Substitutions in a minibinder for a DUF433 domain-containing protein

The target is a DUF433 domain-containing protein from the Terrabacteria group.

Target sequence: MTSVSDEQVAIIRTERGLTITGTRISLYDVIDLLKAHYPPKLIRDTFNLTDAQINVALSYIEANQAQIEAEYQEVLQTREEIRQYWEDRNRERLARIAAMPHKPGQEAIWAKLEEQKARRSAAQQQ

Starting minibinder: MDEILEEIARRGDAEDFALLIAPYGDDLRPIFLEAAEKEWSIEETFEKIVEFLEENEPELGDALREFIENYENDEEKLRELRRRLIIRAAQ

In silico complex, binder last:
């Protein structure tokens, strides 16, 4: 049963970019899952959309591919900048933890981390 | 359990948890596809993800269990975590 019986389903521009009316879901969110080869049913359920909402979004994407691809690339660039920032913060945090003496009772956890590092290094040399 | 993982699970930081799991996105994607096909509950879906992590990254599996336990009565938080994992598995 659709939840939008009195609301027109459309695509509007918001601060998030092209967005499904009545939701906070952008078309770029939908494209993430499309590029991962997720079927429309999974995309609909992931974002808690109605059939009307996902169908309008897919139709808009098909009709405006060049514009939306260009905007999607800008989104990807921003995500990469955020990822690099977050990765650098995590690296500093992980480096501080690795430099700390192991707490009593945590030797198994640390041994597992060292084993995983050794496996990764060996796989890279193949 | 890693100190970072403990903090993320305690705070309920779904985005940070999803970032740590991102390297396993190719392995999680089939789980989400099967969950959709078989209409698994969110609990059933998380159990499968935990089973995968216990075999491959036990500390992440433990952290996921703790996150789920900490927020078992907060449906919106658990839906947010699942959504973030689905999205990161696609990226």
């Amino acid at each position: 049963m659709t939840s939008v019986s009195d609301e027109q389903v459309a695509i509007i521009r918001t601060e998030r970019g092209l967005t499904i009316t009545g939701t906070r879901i952008s078309l770029y969110d939908v494209i993430d899952l499309l590029k991962a080869h997720y079927p429309p049913k999974l995309i609909r359920d992931t974002f808690n959309l109605t059939d009307a909402q996902i169908n309008v979004a897919l139709s808009y994407i098909e009709a405006n591919q060049a514009q939306i691809e260009a905007e999607y690339q800008e989104v990807l660039q921003t995500r990469e900048e955020i990822r690099q920032y977050w990765e650098d913060r995590n690296r500093e945090r992980l480096a501080r933890i690795a430099a700390m003496p192991h707490k009593p009772g945590q030797e198994a956890i640390w041994a597992k981390l060292e084993e995983q590092k050794a496996r990764r290094s060996a796989a890279q040399q193949q | 359990m890693d100190e970072i993982l403990e903090e993320i699970a305690r705070r309920g930081d779904a985005e940070d948890f999803a970032l740590l799991i991102a390297p396993y996105g190719d392995d999680l994607r089939p789980i989400f596809l099967e969950a959709a096909e078989k209409e698994w509950s969110i609990e059933e879906t998380f159990e499968k993800i935990v089973e995968f992590l216990e075999e491959n990254e036990p500390e992440l599996g433990d952290a996921l269990r703790e996150f789920i336990e900490n927020y078992e009565n907060d449906e919106e938080k658990l839906r947010e975590l699942r959504r973030r994992l689905i999205i990161r598995a696609a990226q």

Every structure and outcome described here is computed, not measured.

1. The first parent is the starting design, which has no reliable placement on the target, so its Ala89, in helix 6, has no known contacts. Is Ala89→Val predicted to give a stronger binder, a weaker one or no change? A weaker binder. The variant has no dependable pose either, so contacts offer no explanation. Valine branches close to the backbone and may suit the helix less well than alanine.

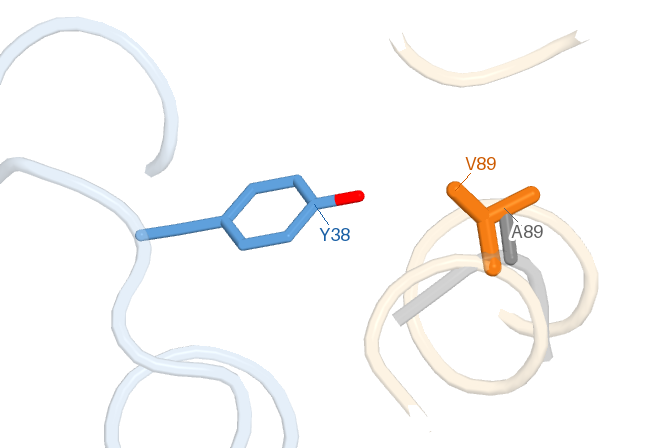
Ala89→Val near the target's Tyr38, with the old binder laid onto the new pose; the old side chain is gray, the new one orange and the target's residues blue. Dashes in these pictures mark polar contacts in a single prediction; the text counts only contacts that most of the models share.

2. Gln91, at the binder's tip, likewise has no assignable partner. Would the binder be expected to bind better or worse after Gln91→Tyr? Worse, apparently. With the aromatic ring in place of the amide, the binder's position remains uncertain and the cause is unclear. The starting design stays the parent.

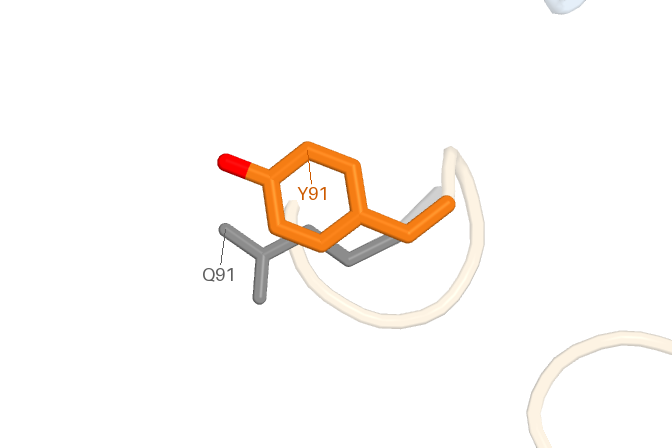
Gln91→Tyr, with the old binder laid onto the new pose and no target residue close enough to draw.

3. The binder's Ala36 lies in helix 3, also without established contacts. If Ala36→His went in, would the modelled complex be more or less stable? Much more stable. The binder now takes a definite position, with His36 resting against the target's Pro39, Lys41 and Leu42. A ring can probably cover this largely nonpolar patch in a way that alanine's methyl cannot. This variant becomes the parent.

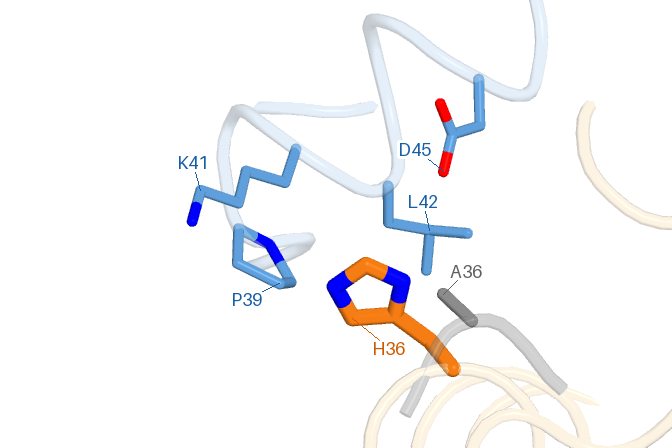
Ala36→His beside the target's Pro39, Lys41, Leu42 and Asp45.

4. The binder's loop residue Glu57 grazes the target's Lys112 and Gln116, while Ile87 in helix 6 lies against the target's Thr46 and Phe47. What happens to predicted binding with Glu57→Gln and Ile87→Gly together? It deteriorates sharply, and the pose becomes unreliable. Glycine removes a hydrophobic side chain and tends to loosen a helix, which makes it a plausible cause. However, glutamine also removes a negative charge near a lysine, and the effects cannot be separated.

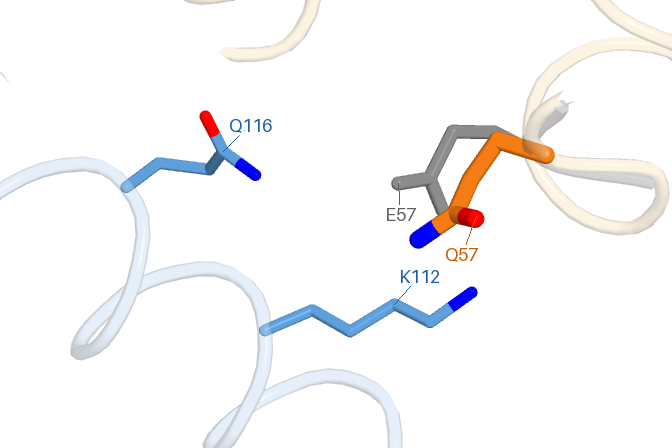
Glu57→Gln near the target's Lys112 and Gln116, with the variant laid onto the earlier design's pose.

5. The parent's His36 sits against the target's Pro39, Lys41 and Leu42. Does His36→Phe give the target a stronger predicted partner? Yes, a stronger partner. Phe36 meets the same residues, so the gain probably comes from the character of the ring. Phenylalanine has no polar nitrogens to bury against proline, leucine and the hydrocarbon stem of lysine. Phe36 is carried forward.

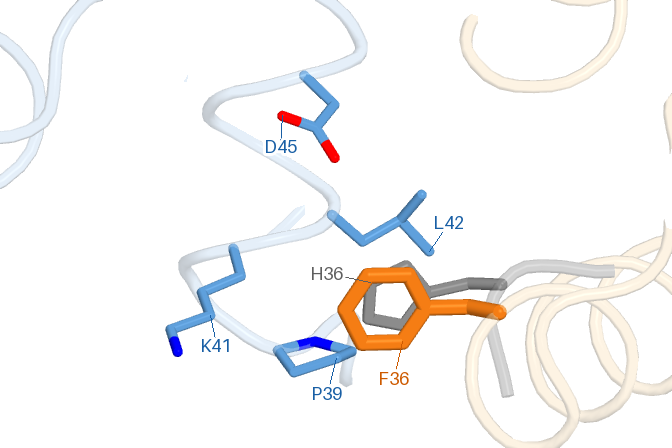
His36→Phe beside the target's Pro39, Lys41, Leu42 and Asp45.

6. Arg83, in the binder's helix 6, leans on the target's Thr46. Where does the prediction put Arg83→Phe: stronger binder, weaker binder or no change? A far weaker binder. The variant has no trustworthy pose from which to read new contacts. This site may need a flexible, charged side chain that can turn toward water, which a rigid aromatic ring cannot imitate.

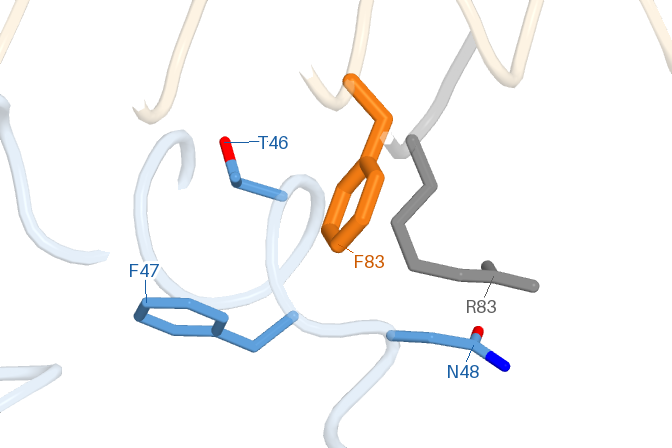
Arg83→Phe near the target's Thr46, Phe47 and Asn48.

7. In the parent, Ala89 only brushes the target's Tyr38. Should binding be better or worse, by prediction, after Ala89→Ile? Much worse. Ile89 still only brushes Tyr38. Elsewhere, the binder's Ile86 gains contact with the target's Leu33, and its Gln91 with the target's Arg79, so the contacts do not account for the decline. Isoleucine branches near the backbone, as valine does, and both may disturb the end of helix 6.

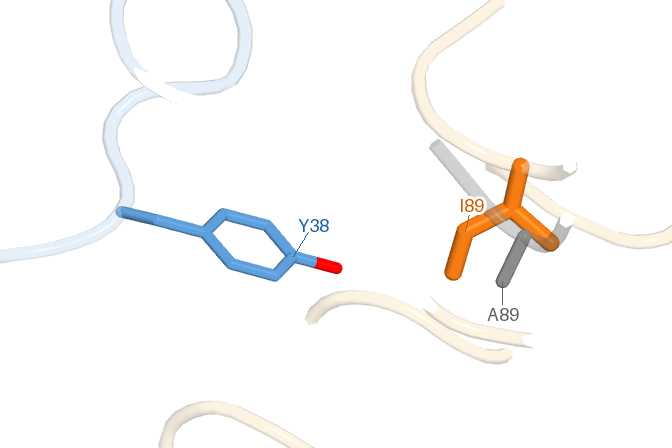
Ala89→Ile next to the target's Tyr38.

8. The binder's Leu33, in helix 3, rests on the target's Tyr38, and its Arg83 on the target's Thr46. With Leu33→Ile and Arg83→Lys, would the computed complex be more or less stable? More stable. Ile33 reaches the target's Pro39 as well as Tyr38, while Lys83 keeps its positive charge but only skims Thr46. A closer hydrophobic fit at position 33 is a plausible reason, though neither substitution is tested alone. Both pass into the new parent.

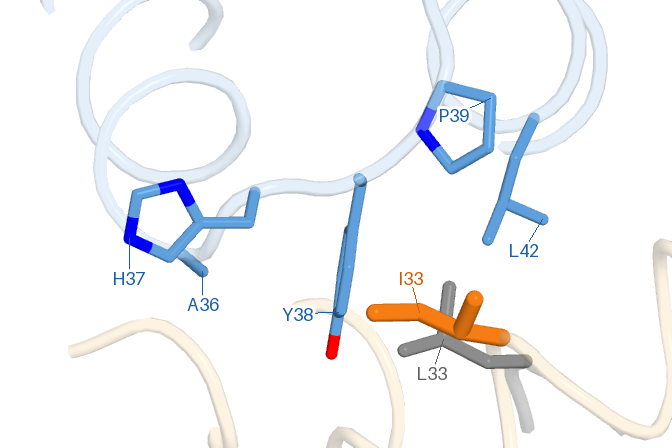
Leu33→Ile among the target's Ala36, His37, Tyr38, Pro39 and Leu42.

9. In this parent, Glu57 has no lasting contact with the target. What is expected to happen to binding when the binder carries Glu57→Asp? It probably stays level. The shorter Asp57 keeps the charge and finds no partner either. The pose moves and the binder's Asp16 leaves the target's Leu113, at no evident cost. The parent keeps Glu57.

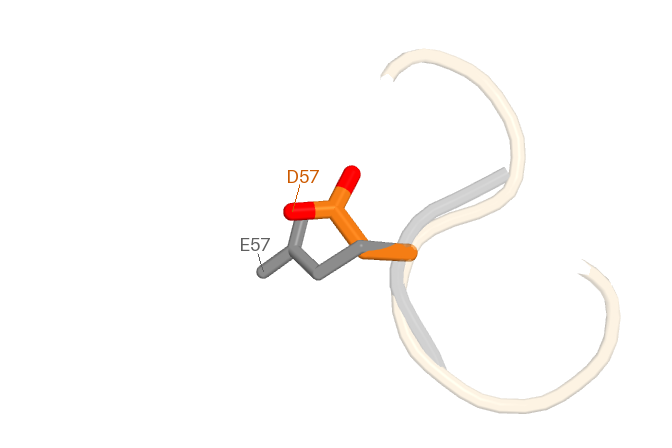
Glu57→Asp, with the old binder laid onto the new pose and no target residue near enough to show.

10. Pro23, in a binder loop, makes no consistent contact with the target. Would Pro23→Glu make a stronger partner than the parent in the predictions? No, an equivalent one. Glu23 lies against the target's Lys112 and forms a salt bridge with it. Such a pair may gain little when water already satisfies both charges, and losing proline may relax the loop. The substitution is not kept.

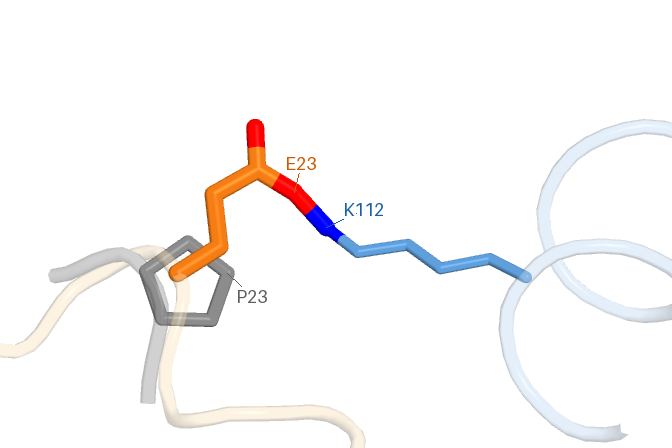
Pro23→Glu beside the target's Lys112.

11. Asp16, in the binder's helix 2, touches the target's Leu113 and forms a salt bridge with its Lys117. Is the forecast for Asp16→Phe a stronger binder, a weaker binder or no change? No change. The binder shifts, and Phe16 lies against the target's Asn90 and Arg93 instead. The new packing may offset the lost salt bridge, or that bridge may contribute little. The parent retains Asp16.

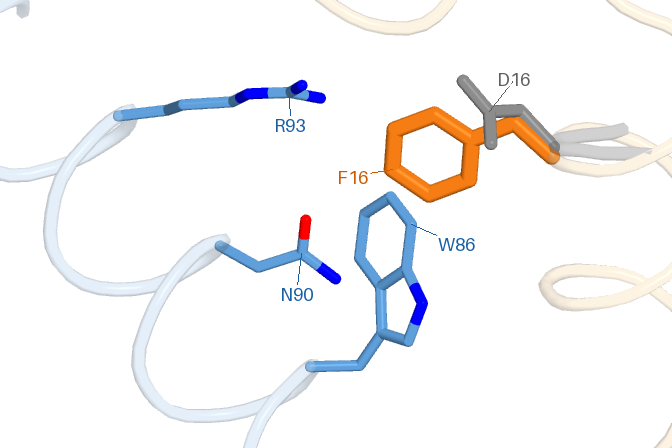
Asp16→Phe near the target's Trp86, Asn90 and Arg93, with the old binder laid onto the new pose.

12. Neither Pro23 nor Glu80, in the binder's helix 6, holds a persistent contact with the target. Would predicted binding be better or worse after Pro23→Glu with Glu80→Ser? Neither, it should be similar. Glu23 again meets the target's Lys112 in a salt bridge, and Ser80 has no regular partner. Since Pro23→Glu alone is also neutral, the charge at position 80 seems to matter little. Neither is adopted.

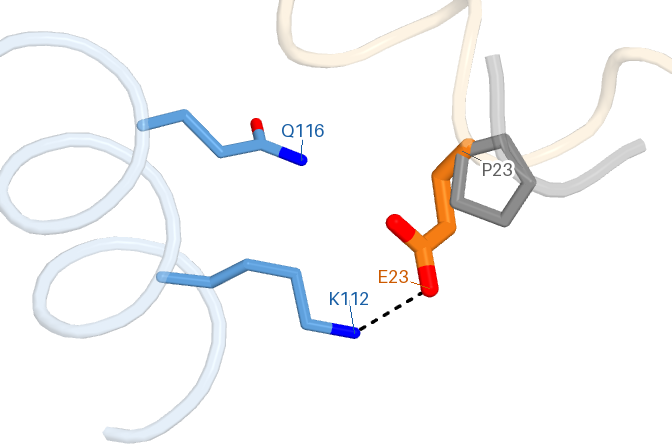
Pro23→Glu near the target's Lys112 and Gln116.

13. Glu3, in the binder's helix 1, has no stable contact with the target, and Ala89 just reaches the target's Tyr38. If Glu3→Leu and Ala89→Ile went in together, would the modelled complex be more or less stable? Far less stable. Leu3 grazes the target's Gln106, and Ile89 remains at the edge of Tyr38. The pose shifts, separating the binder's Asp16 from the target's Leu113 and breaking the hydrogen bond from its Gln91 to the target's Asp32. Ala89→Ile alone causes a large decline in an earlier parent, so it is the likelier cause.

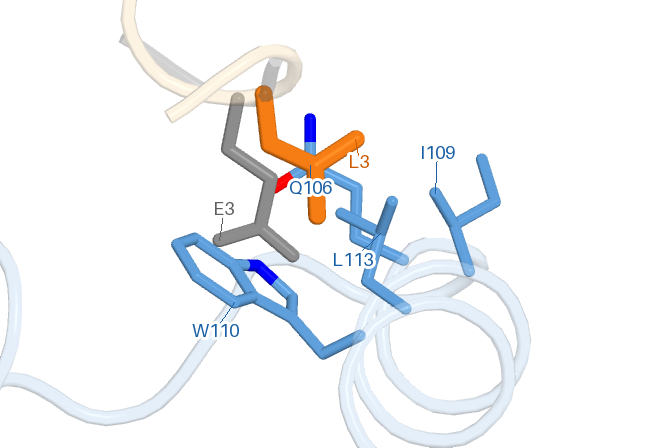
Glu3→Leu near the target's Gln106, Ile109, Trp110 and Leu113, with the old binder laid onto the new pose.

14. The parent still has Glu3, which does not engage the target. What happens to computed binding with Glu3→Phe? It stays about level. Phe3 finds no lasting partner, while the binder moves and its Asp16 loses touch with the target's Leu113. A hydrophobic ring presumably adds little without a surface to settle on. The parent is unchanged.

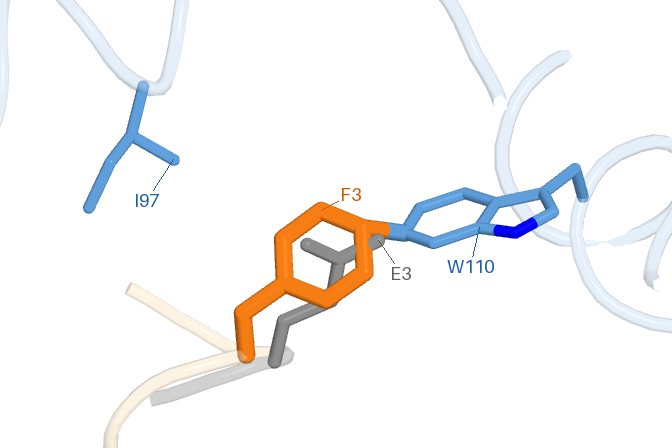
Glu3→Phe near the target's Ile97 and Trp110, with the old binder laid onto the new pose.

15. The binder's Ile33 nestles against the target's Tyr38 and Pro39. Is Ile33→Asn predicted to give the target a stronger partner? No, a much weaker one. The pose shifts, and Asn33 makes only glancing contact with the target's His37, Tyr38 and Pro39. Leucine and isoleucine both offer hydrocarbon to this loop, whereas a small polar amide probably covers its rings poorly and is costly to shield from water.

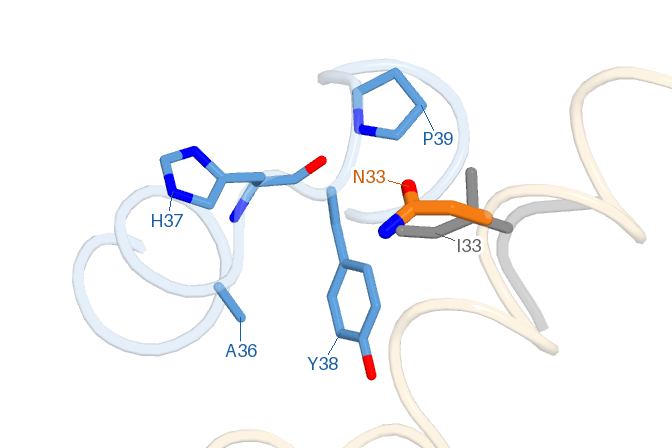
Ile33→Asn beside the target's Ala36, His37, Tyr38 and Pro39.

16. Leu20, in the binder's helix 2, presses against the target's Leu113. Does Leu20→Ile count as a stronger binder, a weaker binder or no change in the models? A weaker binder. Ile20 has no sustained contact with the target, the pose moves, and the binder's Asp16 also leaves Leu113. Neutral variants lose that Asp16 contact too, so position 20 itself is the likelier explanation. Leucine branches farther from the backbone, which may give it the reach needed here.

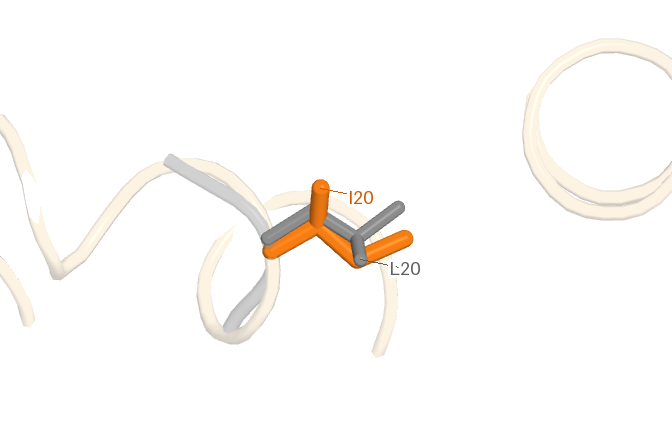
Leu20→Ile, with the old binder laid onto the new pose and no target residue within drawing range.

The best design overall is variant 8, which differs from the start by Leu33→Ile, Ala36→Phe and Arg83→Lys. It is predicted to bind far better than the starting design, with a confidently modelled interface.

Final minibinder: MDEILEEIARRGDAEDFALLIAPYGDDLRPIFIEAFEKEWSIEETFEKIVEFLEENEPELGDALREFIENYENDEEKLRELRKRLIIRAAQ

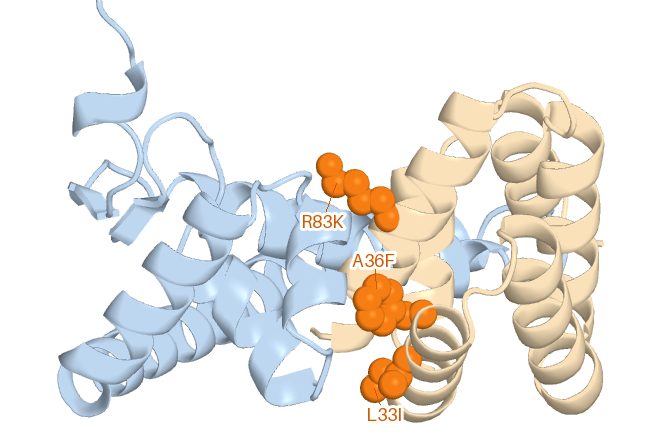
The whole final complex, with the target pale blue, the binder pale orange and the side chains that differ from the start as orange spheres.

The predictions favor hydrophobic cover for the target's stretch from Tyr38 to Leu42. Binder position 36 does best with an aromatic ring against Pro39, Lys41 and Leu42, with phenylalanine ahead of histidine and both far ahead of alanine. Position 33 suits an aliphatic side chain against Tyr38 and Pro39. Nearby, the binder's Arg29 lies against the target's Ala36 and Tyr38, though it is never varied.

The binder's last helix and tip extend this modelled interface. Its Ile86 contacts the target's Tyr38 and Thr46, with a backbone hydrogen bond to Tyr38, and its Ile87 covers the target's Thr46 and Phe47. Its Ala90 meets the target's Leu33 and Tyr38, and its Gln91 hydrogen-bonds to the target's Asp32. Here the predictions favor keeping alanine at 89, glutamine at 91 and a flexible basic residue at 83.

A second patch lies on the target's helix from Ile109 to Lys117. The binder's Ile4 meets Ile109 and Trp110, its Leu19 meets Leu113 and Gln116, and its Leu20 meets Leu113, where leucine is preferred to isoleucine. The salt bridge from the binder's Asp16 to Lys117 appears replaceable, and the changes at binder positions 3, 23, 57 and 80 bring no predicted gain.

The predictions argue against asparagine at binder position 33, phenylalanine at 83, valine or isoleucine at 89 and tyrosine at 91. Glycine at 87 is also suspect, although it is tested only alongside another substitution.